The target is the small oxygenase component of salicylate 5-hydroxylase from Embleya.

Target sequence: MSEQQVFEHEVVQPRTAPTSGTRTYDPALMERVRGFYADWAACLDEDRYRDWLGFFHKDAEYSVTDRENTDTGLYLTKERGVVALQVRAAYLSGYWRMRRKPRVHLIGNLRVFVESDGTLNVRASVVLVRTGLDGHSQVHAAGTYDDLLAAKGEGFEILRHAVVLDADVQPYDMTDIV

Starting binder: MYISLGMSKEEIKERVREVLESAPDGEPVLVFTDLGRTLYIDKDADEEKVFEGVVREVRKLKRRN

Co-folded model of the target and the binder:
Amino acid sequence: MSEQQVFEHEVVQPRTAPTSGTRTYDPALMERVRGFYADWAACLDEDRYRDWLGFFHKDAEYSVTDRENTDTGLYLTKERGVVALQVRAAYLSGYWRMRRKPRVHLIGNLRVFVESDGTLNVRASVVLVRTGLDGHSQVHAAGTYDDLLAAKGEGFEILRHAVVLDADVQPYDMTDIV
Amino acid sequence: MYISLGMSKEEIKERVREVLESAPDGEPVLVFTDLGRTLYIDKDADEEKVFEGVVREVRKLKRRN
């Protein structure tokens, strides 16, 4: 049996789940969401993990899967609660102090959908670039965010940060936060 | 749960069924392979979808090794 017959019977699903909520184009809201992700990424890329943890609701979910597994229930990582994120952040803080690998999260192509309860479904593209000790910068991960945000004062807090990676065969250490 | 790269589709299906039937509610299931790769499975995931996913991941590992 050919591999093509098997894969053609399993229709490739969209990179992320179908969106819910009402698409918004409100410039003020879009700018606030864009700024939120800029601040979130800056905290990560500058190793300011205490500040980065402050973006999350205490029961927030973090997950990473790939394009083929958006509907299978398989994950490269899945963590619930800010306490689990604190553990990961502590590990990265100690580990990177000894290794020093600069990284950059480039986040764009934002689309925001407003749920009936006022939470925001956010879809975005991400490219994570890392620079090795040899000075070469390389794409470490590329994919899509499928996030859920709630309002918190003048800003937002993350209820779900779900990443769908494009890599389909690369084994890699998912220690880094995408 | 342990998945060997040498397992047949039928063996994988049986292991997936057994794990999903016996795993504690609310906890993701850790999956180990011959290559040490760890995957997480949602306890509430559809059995056939999990099976398809695991088979696909095993095939990807075989193609690279």

All structures and binding effects here were computed, and would need experiments to confirm them.

The first variant carried p.Arg63Lys in the binder's second helix, where arginine had no lasting contact with the target. The predicted effect on binding was essentially nil. Lysine made no lasting contact either, and the starting design remained the current lead.

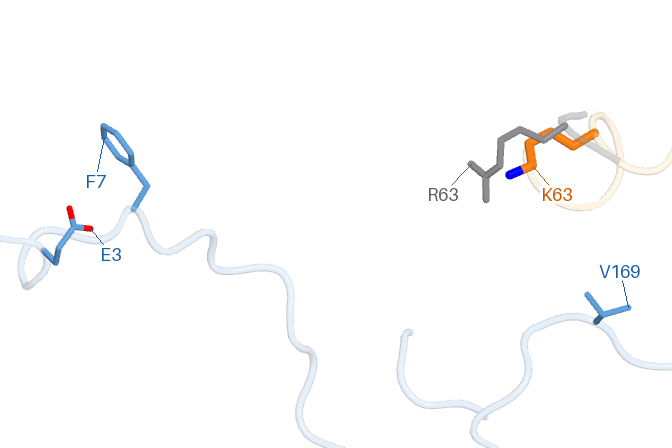
p.Arg63Lys, with the old side chain in gray, the new one in orange, and target Glu3, Phe7 and Val169 in blue. Each close-up shows one of several predicted models, with close polar atoms joined by dashes; the discussion ignores those that don't recur across predictions.

Next, p.Leu39Tyr in the third strand was paired with p.Glu52Lys in the second helix. Leu39 had grazed target Tyr75 and Leu76, while Glu52 had no partner. This binder was predicted to attach more firmly and became the current lead. Tyr39 rested against target Leu76, Lys52 stayed free, and binder Arg64 gained a salt bridge to target Asp168. The larger ring may have helped, but neither substitution was tested alone.

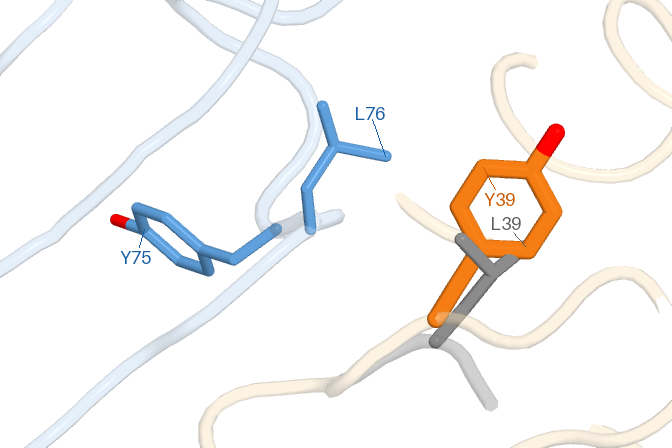
p.Leu39Tyr beside target Tyr75 and Leu76.

Two loop substitutions followed, p.Asp42Phe and p.Asp44Ser. Asp42 had formed a backbone hydrogen bond with target Gly73 and salt bridges with target Lys78 and Arg80; Asp44 had no regular contact. The prediction was a severe impairment. No reliable binding arrangement emerged, plausibly because phenylalanine cannot pair with those positive charges, although the serine may have contributed.

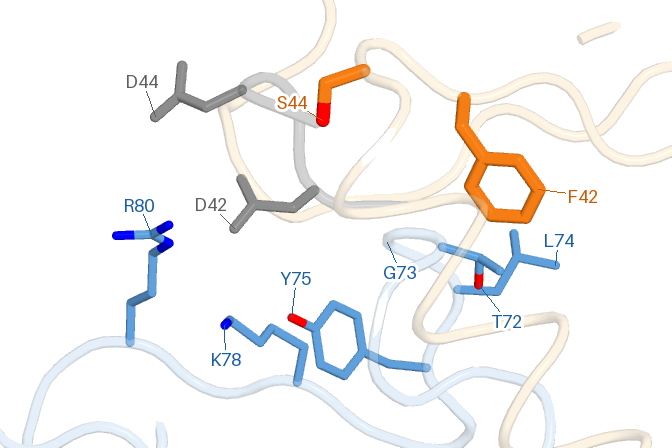
p.Asp42Phe and p.Asp44Ser overlaid on the earlier design's pose, near target Gly73, Tyr75, Lys78 and Arg80.

On its own, p.Asp42Asn replaced the same salt-bridging aspartate with a neutral residue of similar shape. It reduced predicted binding relative to the current lead. Asn42 only brushed target Gly73 and Lys78, suggesting that the negative charge mattered here.

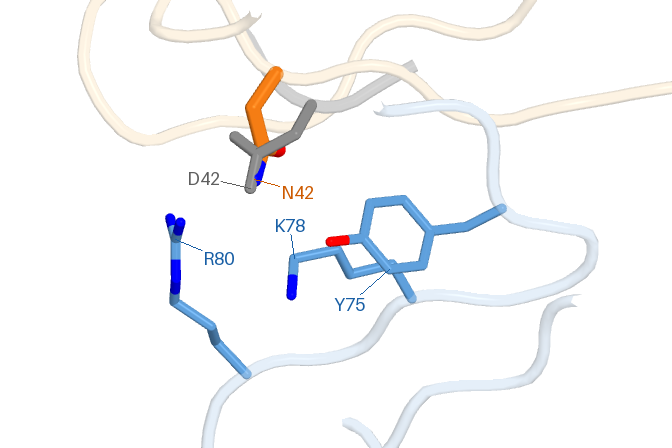
p.Asp42Asn with target Tyr75, Lys78 and Arg80.

In the second helix, p.Gly53Ala came with p.Glu57Met. Gly53 had skimmed target Asn69, Thr72 and Leu74. Glu57 had hydrogen-bonded to target Asn69, but sat near the target's negative Asp66 and Glu68. The variant was expected to hold more firmly and became the current lead. Ala53 nestled against target Thr72 and Leu74, and Met57 lightly touched that leucine. Filling a small gap and relieving charge repulsion were both plausible reasons.

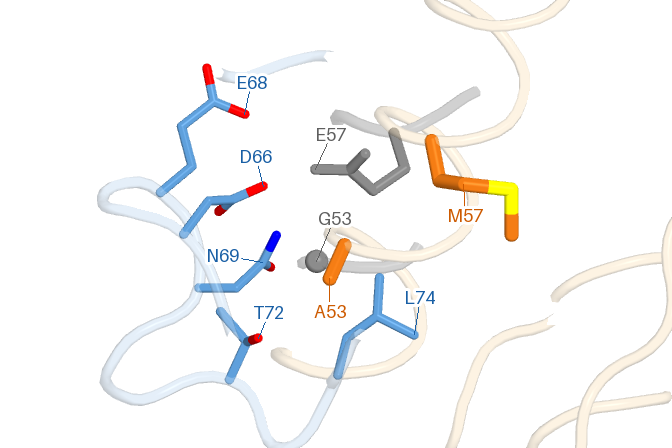
p.Gly53Ala and p.Glu57Met with target Asp66, Glu68, Asn69, Thr72 and Leu74.

One variant combined p.Gly26Asp and p.Glu27Asp in a loop with p.Arg37Ile and p.Tyr39Leu in the third strand. Gly26's backbone had hydrogen-bonded to target Arg80, Glu27 had been free, Arg37 had bonded to the backbone of target Gln170, and Tyr39 had leaned on target Leu76. The computed verdict was a probable improvement, and all four were carried forward.

The binder shifted on the target. Asp26 had no partner, but Asp27 formed a salt bridge with target Arg80. Ile37 grazed target Gln170 and Pro171, and the restored Leu39 met target Leu74. The new charge pair and rearranged packing may both have helped, though no single substitution could be credited.

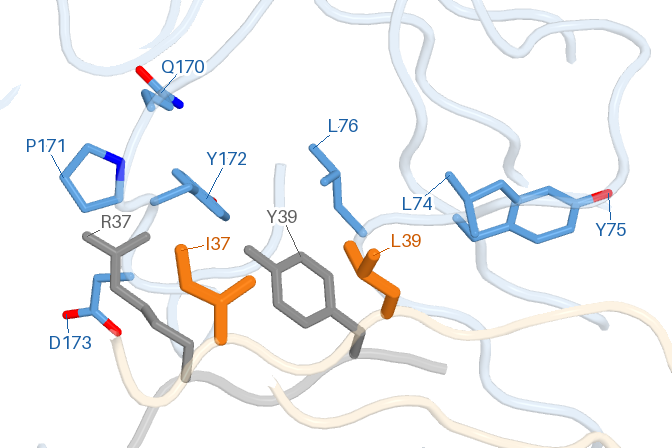
p.Tyr39Leu and p.Arg37Ile with target Leu74, Leu76, Gln170, Pro171 and Tyr172.

The substitutions p.Lys52Glu and p.Asn65Gln changed a helix position and the binder's tail, neither of which had engaged the target. Predicted binding hardly moved, so the current lead stayed. Gln65 hydrogen-bonded to target Tyr172, while binder Lys60 lost a salt bridge to target Asp168, perhaps an even trade.

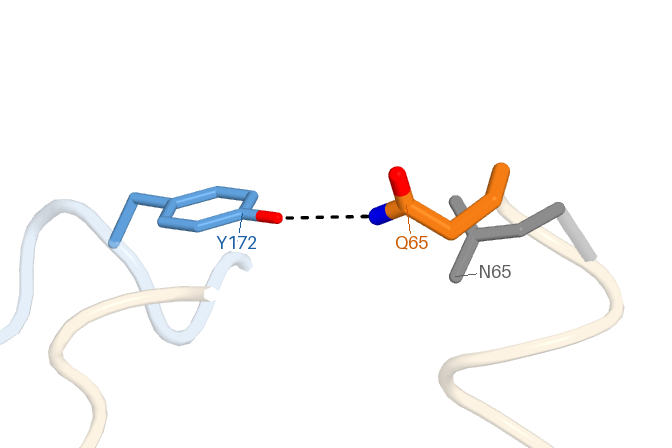
p.Asn65Gln beside target Tyr172.

Another variant grouped p.Asp42Asn with the helix substitutions p.Lys49Leu, p.Ala53Val and p.Leu61Val. Asp42 had engaged target Gly73, Tyr75, Lys78 and Arg80. Lys49 and Ala53 had both rested on target Thr72, the alanine also on target Leu74, and Leu61 had been free. This binder was predicted to attach far less firmly, and it could not be placed reliably. Losing the aspartate's charge probably contributed, and valine may have crowded the alanine's spot.

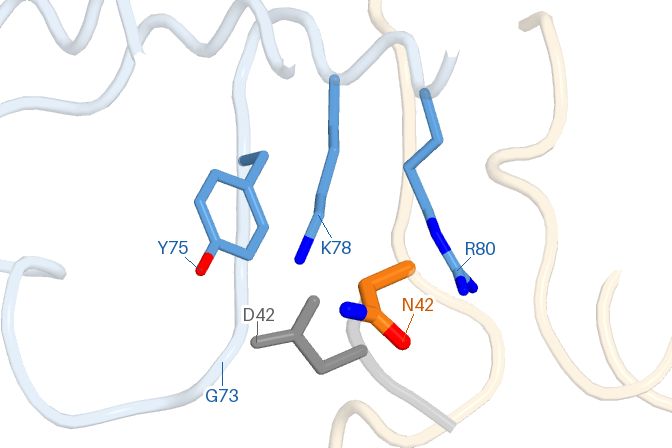
p.Asp42Asn with target Gly73, Tyr75, Lys78 and Arg80.

Near the binder's N-terminus, p.Ser4Lys and p.Lys9Arg altered loop and first-helix residues that had no target partners. The prediction was a probable wash, and neither was kept. The new side chains likewise stayed out of the interface.

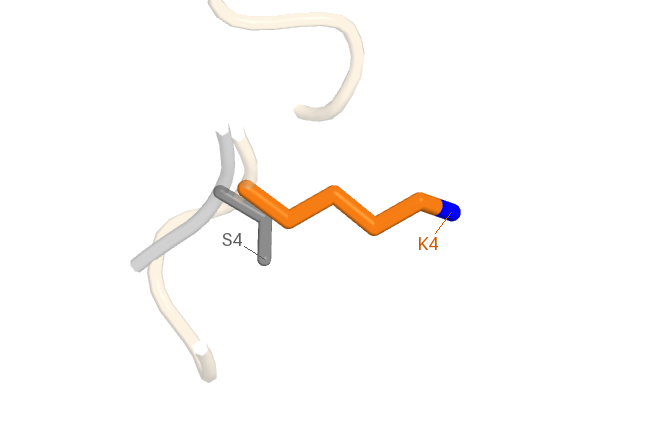
p.Ser4Lys, with no target residue close enough to draw.

The substitution p.Val54Ile enlarged a second-helix residue that had just reached target Leu74. It did essentially nothing to predicted binding and was set aside. Ile54 settled against that leucine and binder Met57 met target Val169, but binder Ala53 lost its own packing on the leucine. Contact seemed to have been mostly redistributed.

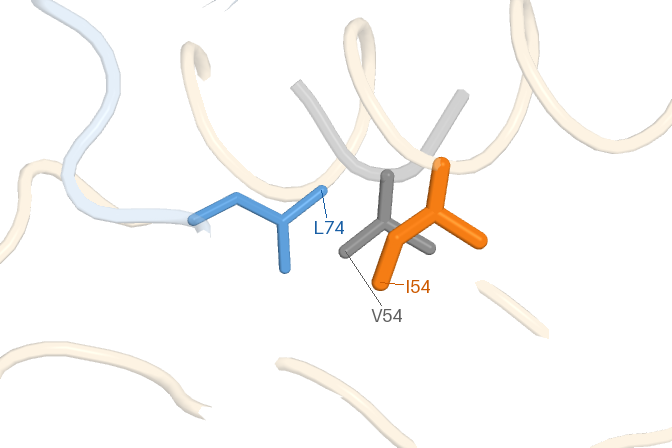
p.Val54Ile beside target Leu74.

Next came p.Tyr40Trp with p.Lys49Arg. Tyr40, in the third strand, had shared a backbone hydrogen bond with target Tyr75 and lain along the target from Tyr75 to Lys78; Lys49 had rested on target Thr72. The variant was expected to attach less firmly than the current lead. Trp40 kept the backbone bond but lost the packing against target Tyr75, while Arg49 gained a hydrogen bond and a salt bridge with target Asp71. The bulkier ring may have fitted poorly, though its effect was not isolated.

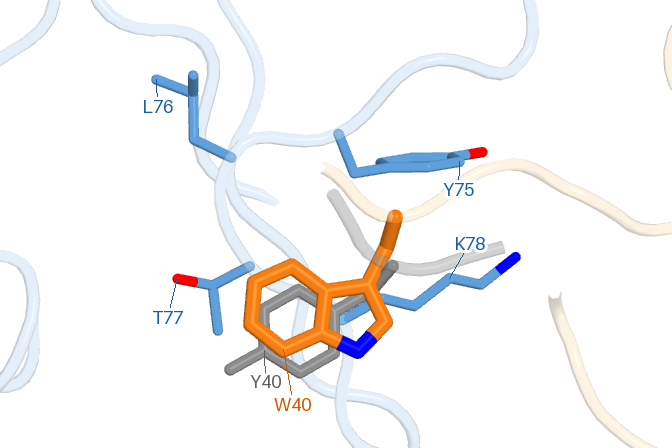
p.Tyr40Trp with target Tyr75, Leu76, Thr77 and Lys78.

With p.Leu35Asp, a charge entered a loop position that had no lasting target contact. The computed result was a probable wash, leaving the current lead in place. Asp35 found no partner. Elsewhere, binder Lys60 traded target Asp168 for Asp66, and binder Ile41 came away from target Leu74.

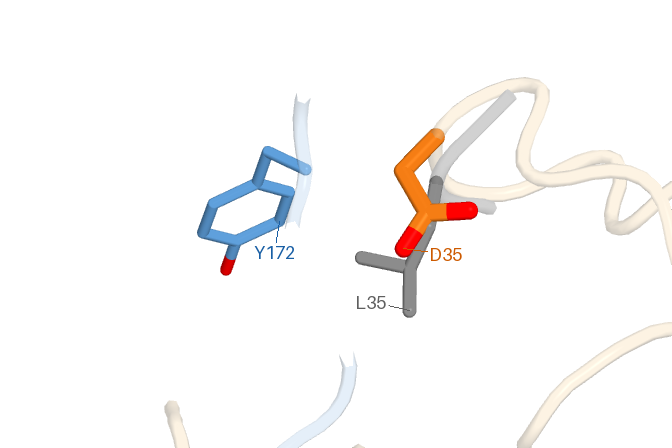
p.Leu35Asp with target Tyr172.

The substitution p.Asp42Asn then appeared with p.Arg63Tyr, changing the aspartate that bridged to target Lys78 and Arg80 along with an unengaged helix residue. Together they reduced predicted binding. Tyr63 stayed free, while Asn42 kept the backbone bond to target Gly73 and hydrogen-bonded to target Lys78. A neutral hydrogen bond apparently could not replace the salt bridges.

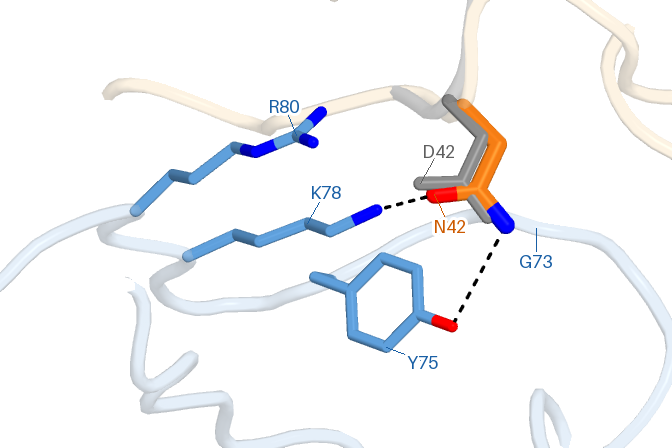
p.Asp42Asn among target Gly73, Tyr75, Lys78 and Arg80.

In the second helix, p.Lys49His was paired with p.Leu61Ile. Lys49 had lain against target Thr72, and Leu61 had no partner. This binder was predicted to hold less firmly. His49 still met the threonine and Ile61 grazed target Val169, so the contacts offered no clear explanation.

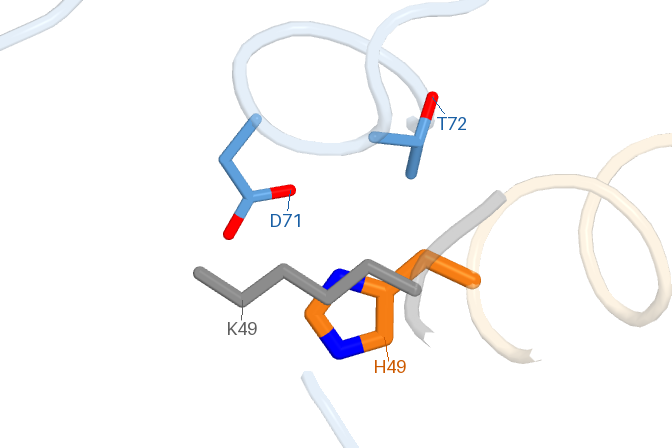
p.Lys49His near target Asp71 and Thr72.

The substitution p.Leu30Pro changed a second-strand residue outside the interface. It was computed to be a probable improvement and became the current lead. Pro30 made no lasting contact itself, but binder Pro28, Leu39 and Met57 gained packing against target Lys78, Leu76 and Leu74, respectively, while binder Tyr40 and Lys49 lost some. Proline restricts the backbone, so it may have adjusted how the binding surface was presented.

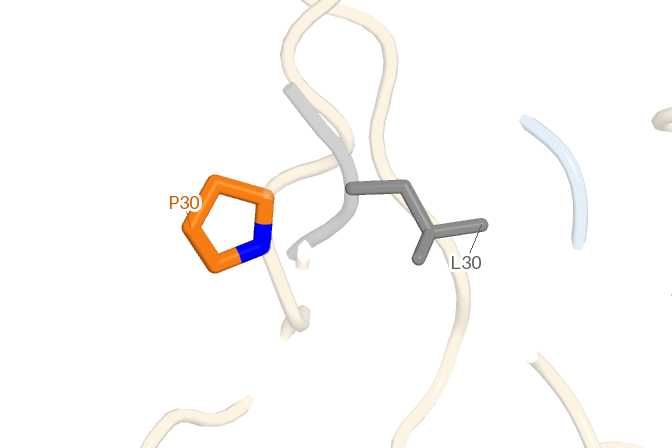
p.Leu30Pro with the old binder overlaid on the new pose and no target residue near enough to draw.

Then p.Asp27Glu and p.Ile37Leu were tried together. Asp27 had paired with target Arg80, and Ile37 had sat against target Pro171 and Tyr172. The variant sharply reduced predicted binding. Glu27 lost the salt bridge, and Leu37 only skimmed target Gln170, Pro171 and Tyr172. Since charge and hydrophobic character were preserved, side-chain length or branching probably mattered, at one position or both.

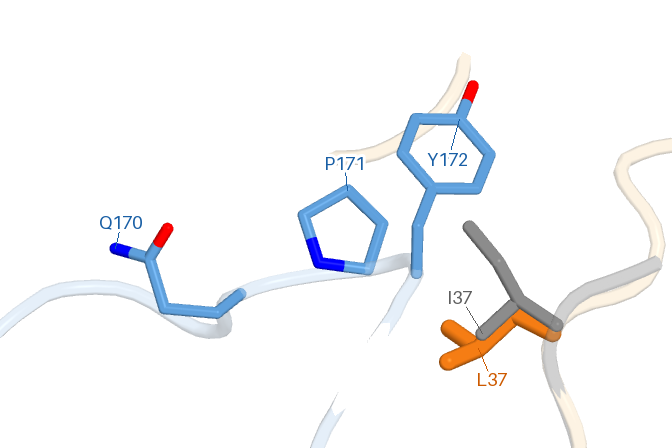
p.Ile37Leu with target Gln170, Pro171 and Tyr172.

The pair p.Leu39Phe and p.Arg64Glu replaced a strand leucine lying on target Leu74 and Leu76 and a helix arginine bridging to target Asp168. The binder was expected to attach about as firmly, and the current lead stayed. Phe39 packed only against target Leu74, Glu64 brushed target Val169, and binder Lys60 lost its bridge to target Asp66. The contacts did not explain why these losses were tolerated.

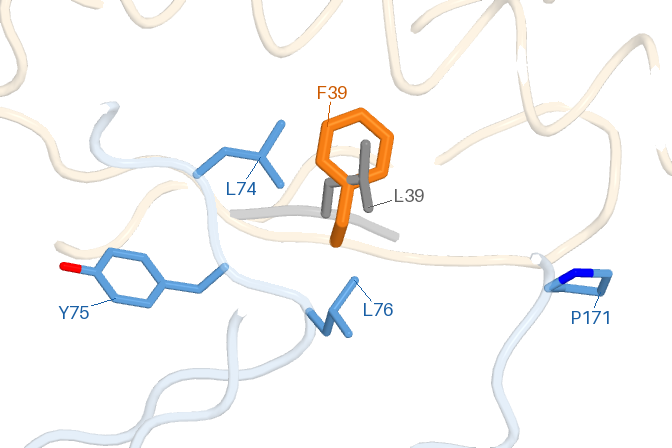
p.Leu39Phe with target Leu74, Tyr75, Leu76 and Pro171.

The best design overall carried p.Gly26Asp, p.Glu27Asp, p.Leu30Pro, p.Arg37Ile, p.Glu52Lys, p.Gly53Ala and p.Glu57Met. It was predicted to bind far better than the start, with a confidently modelled interface.

Final binder: MYISLGMSKEEIKERVREVLESAPDDDPVPVFTDLGITLYIDKDADEEKVFKAVVRMVRKLKRRN

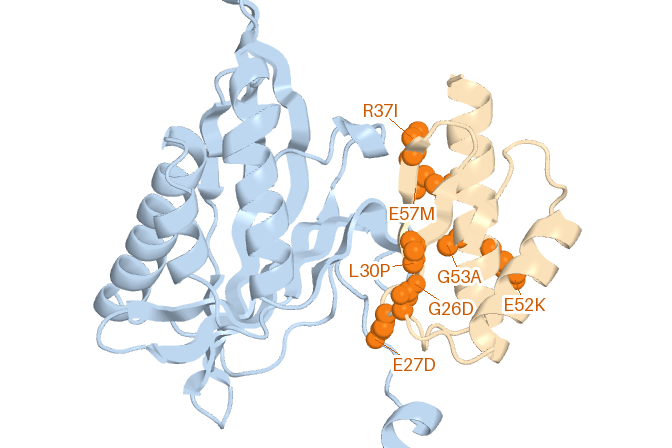
The final complex, with the target in pale blue, the binder in pale orange, and side chains that differ from the start as orange spheres.

For this target, the predictions favored a binder whose Tyr40 and Asp42 made backbone hydrogen bonds with target Tyr75 and Gly73. The clearest side-chain preference was for aspartate at binder position 42, near target Lys78 and Arg80. Around it, they favored hydrophobic cover for target Leu74 from binder Leu39, Ile41, Val50, Ala53 and Met57, with Pro30 apparently helping indirectly. Combined substitutions also pointed to a short acid at binder position 27 for target Arg80, and to isoleucine at 37 for target Pro171 and Tyr172. Binder Lys49, Arg56 and Lys60 complemented the target's acidic Asp71, Glu68 and Asp66, while the charge on binder Arg64 seemed dispensable.

Above all, the predictions argued against removing the charge at binder position 42. With less certainty, because the substitutions came in groups, they disfavored glutamate at binder positions 27 and 57, leucine at 37, tryptophan at 40, and replacing Lys49.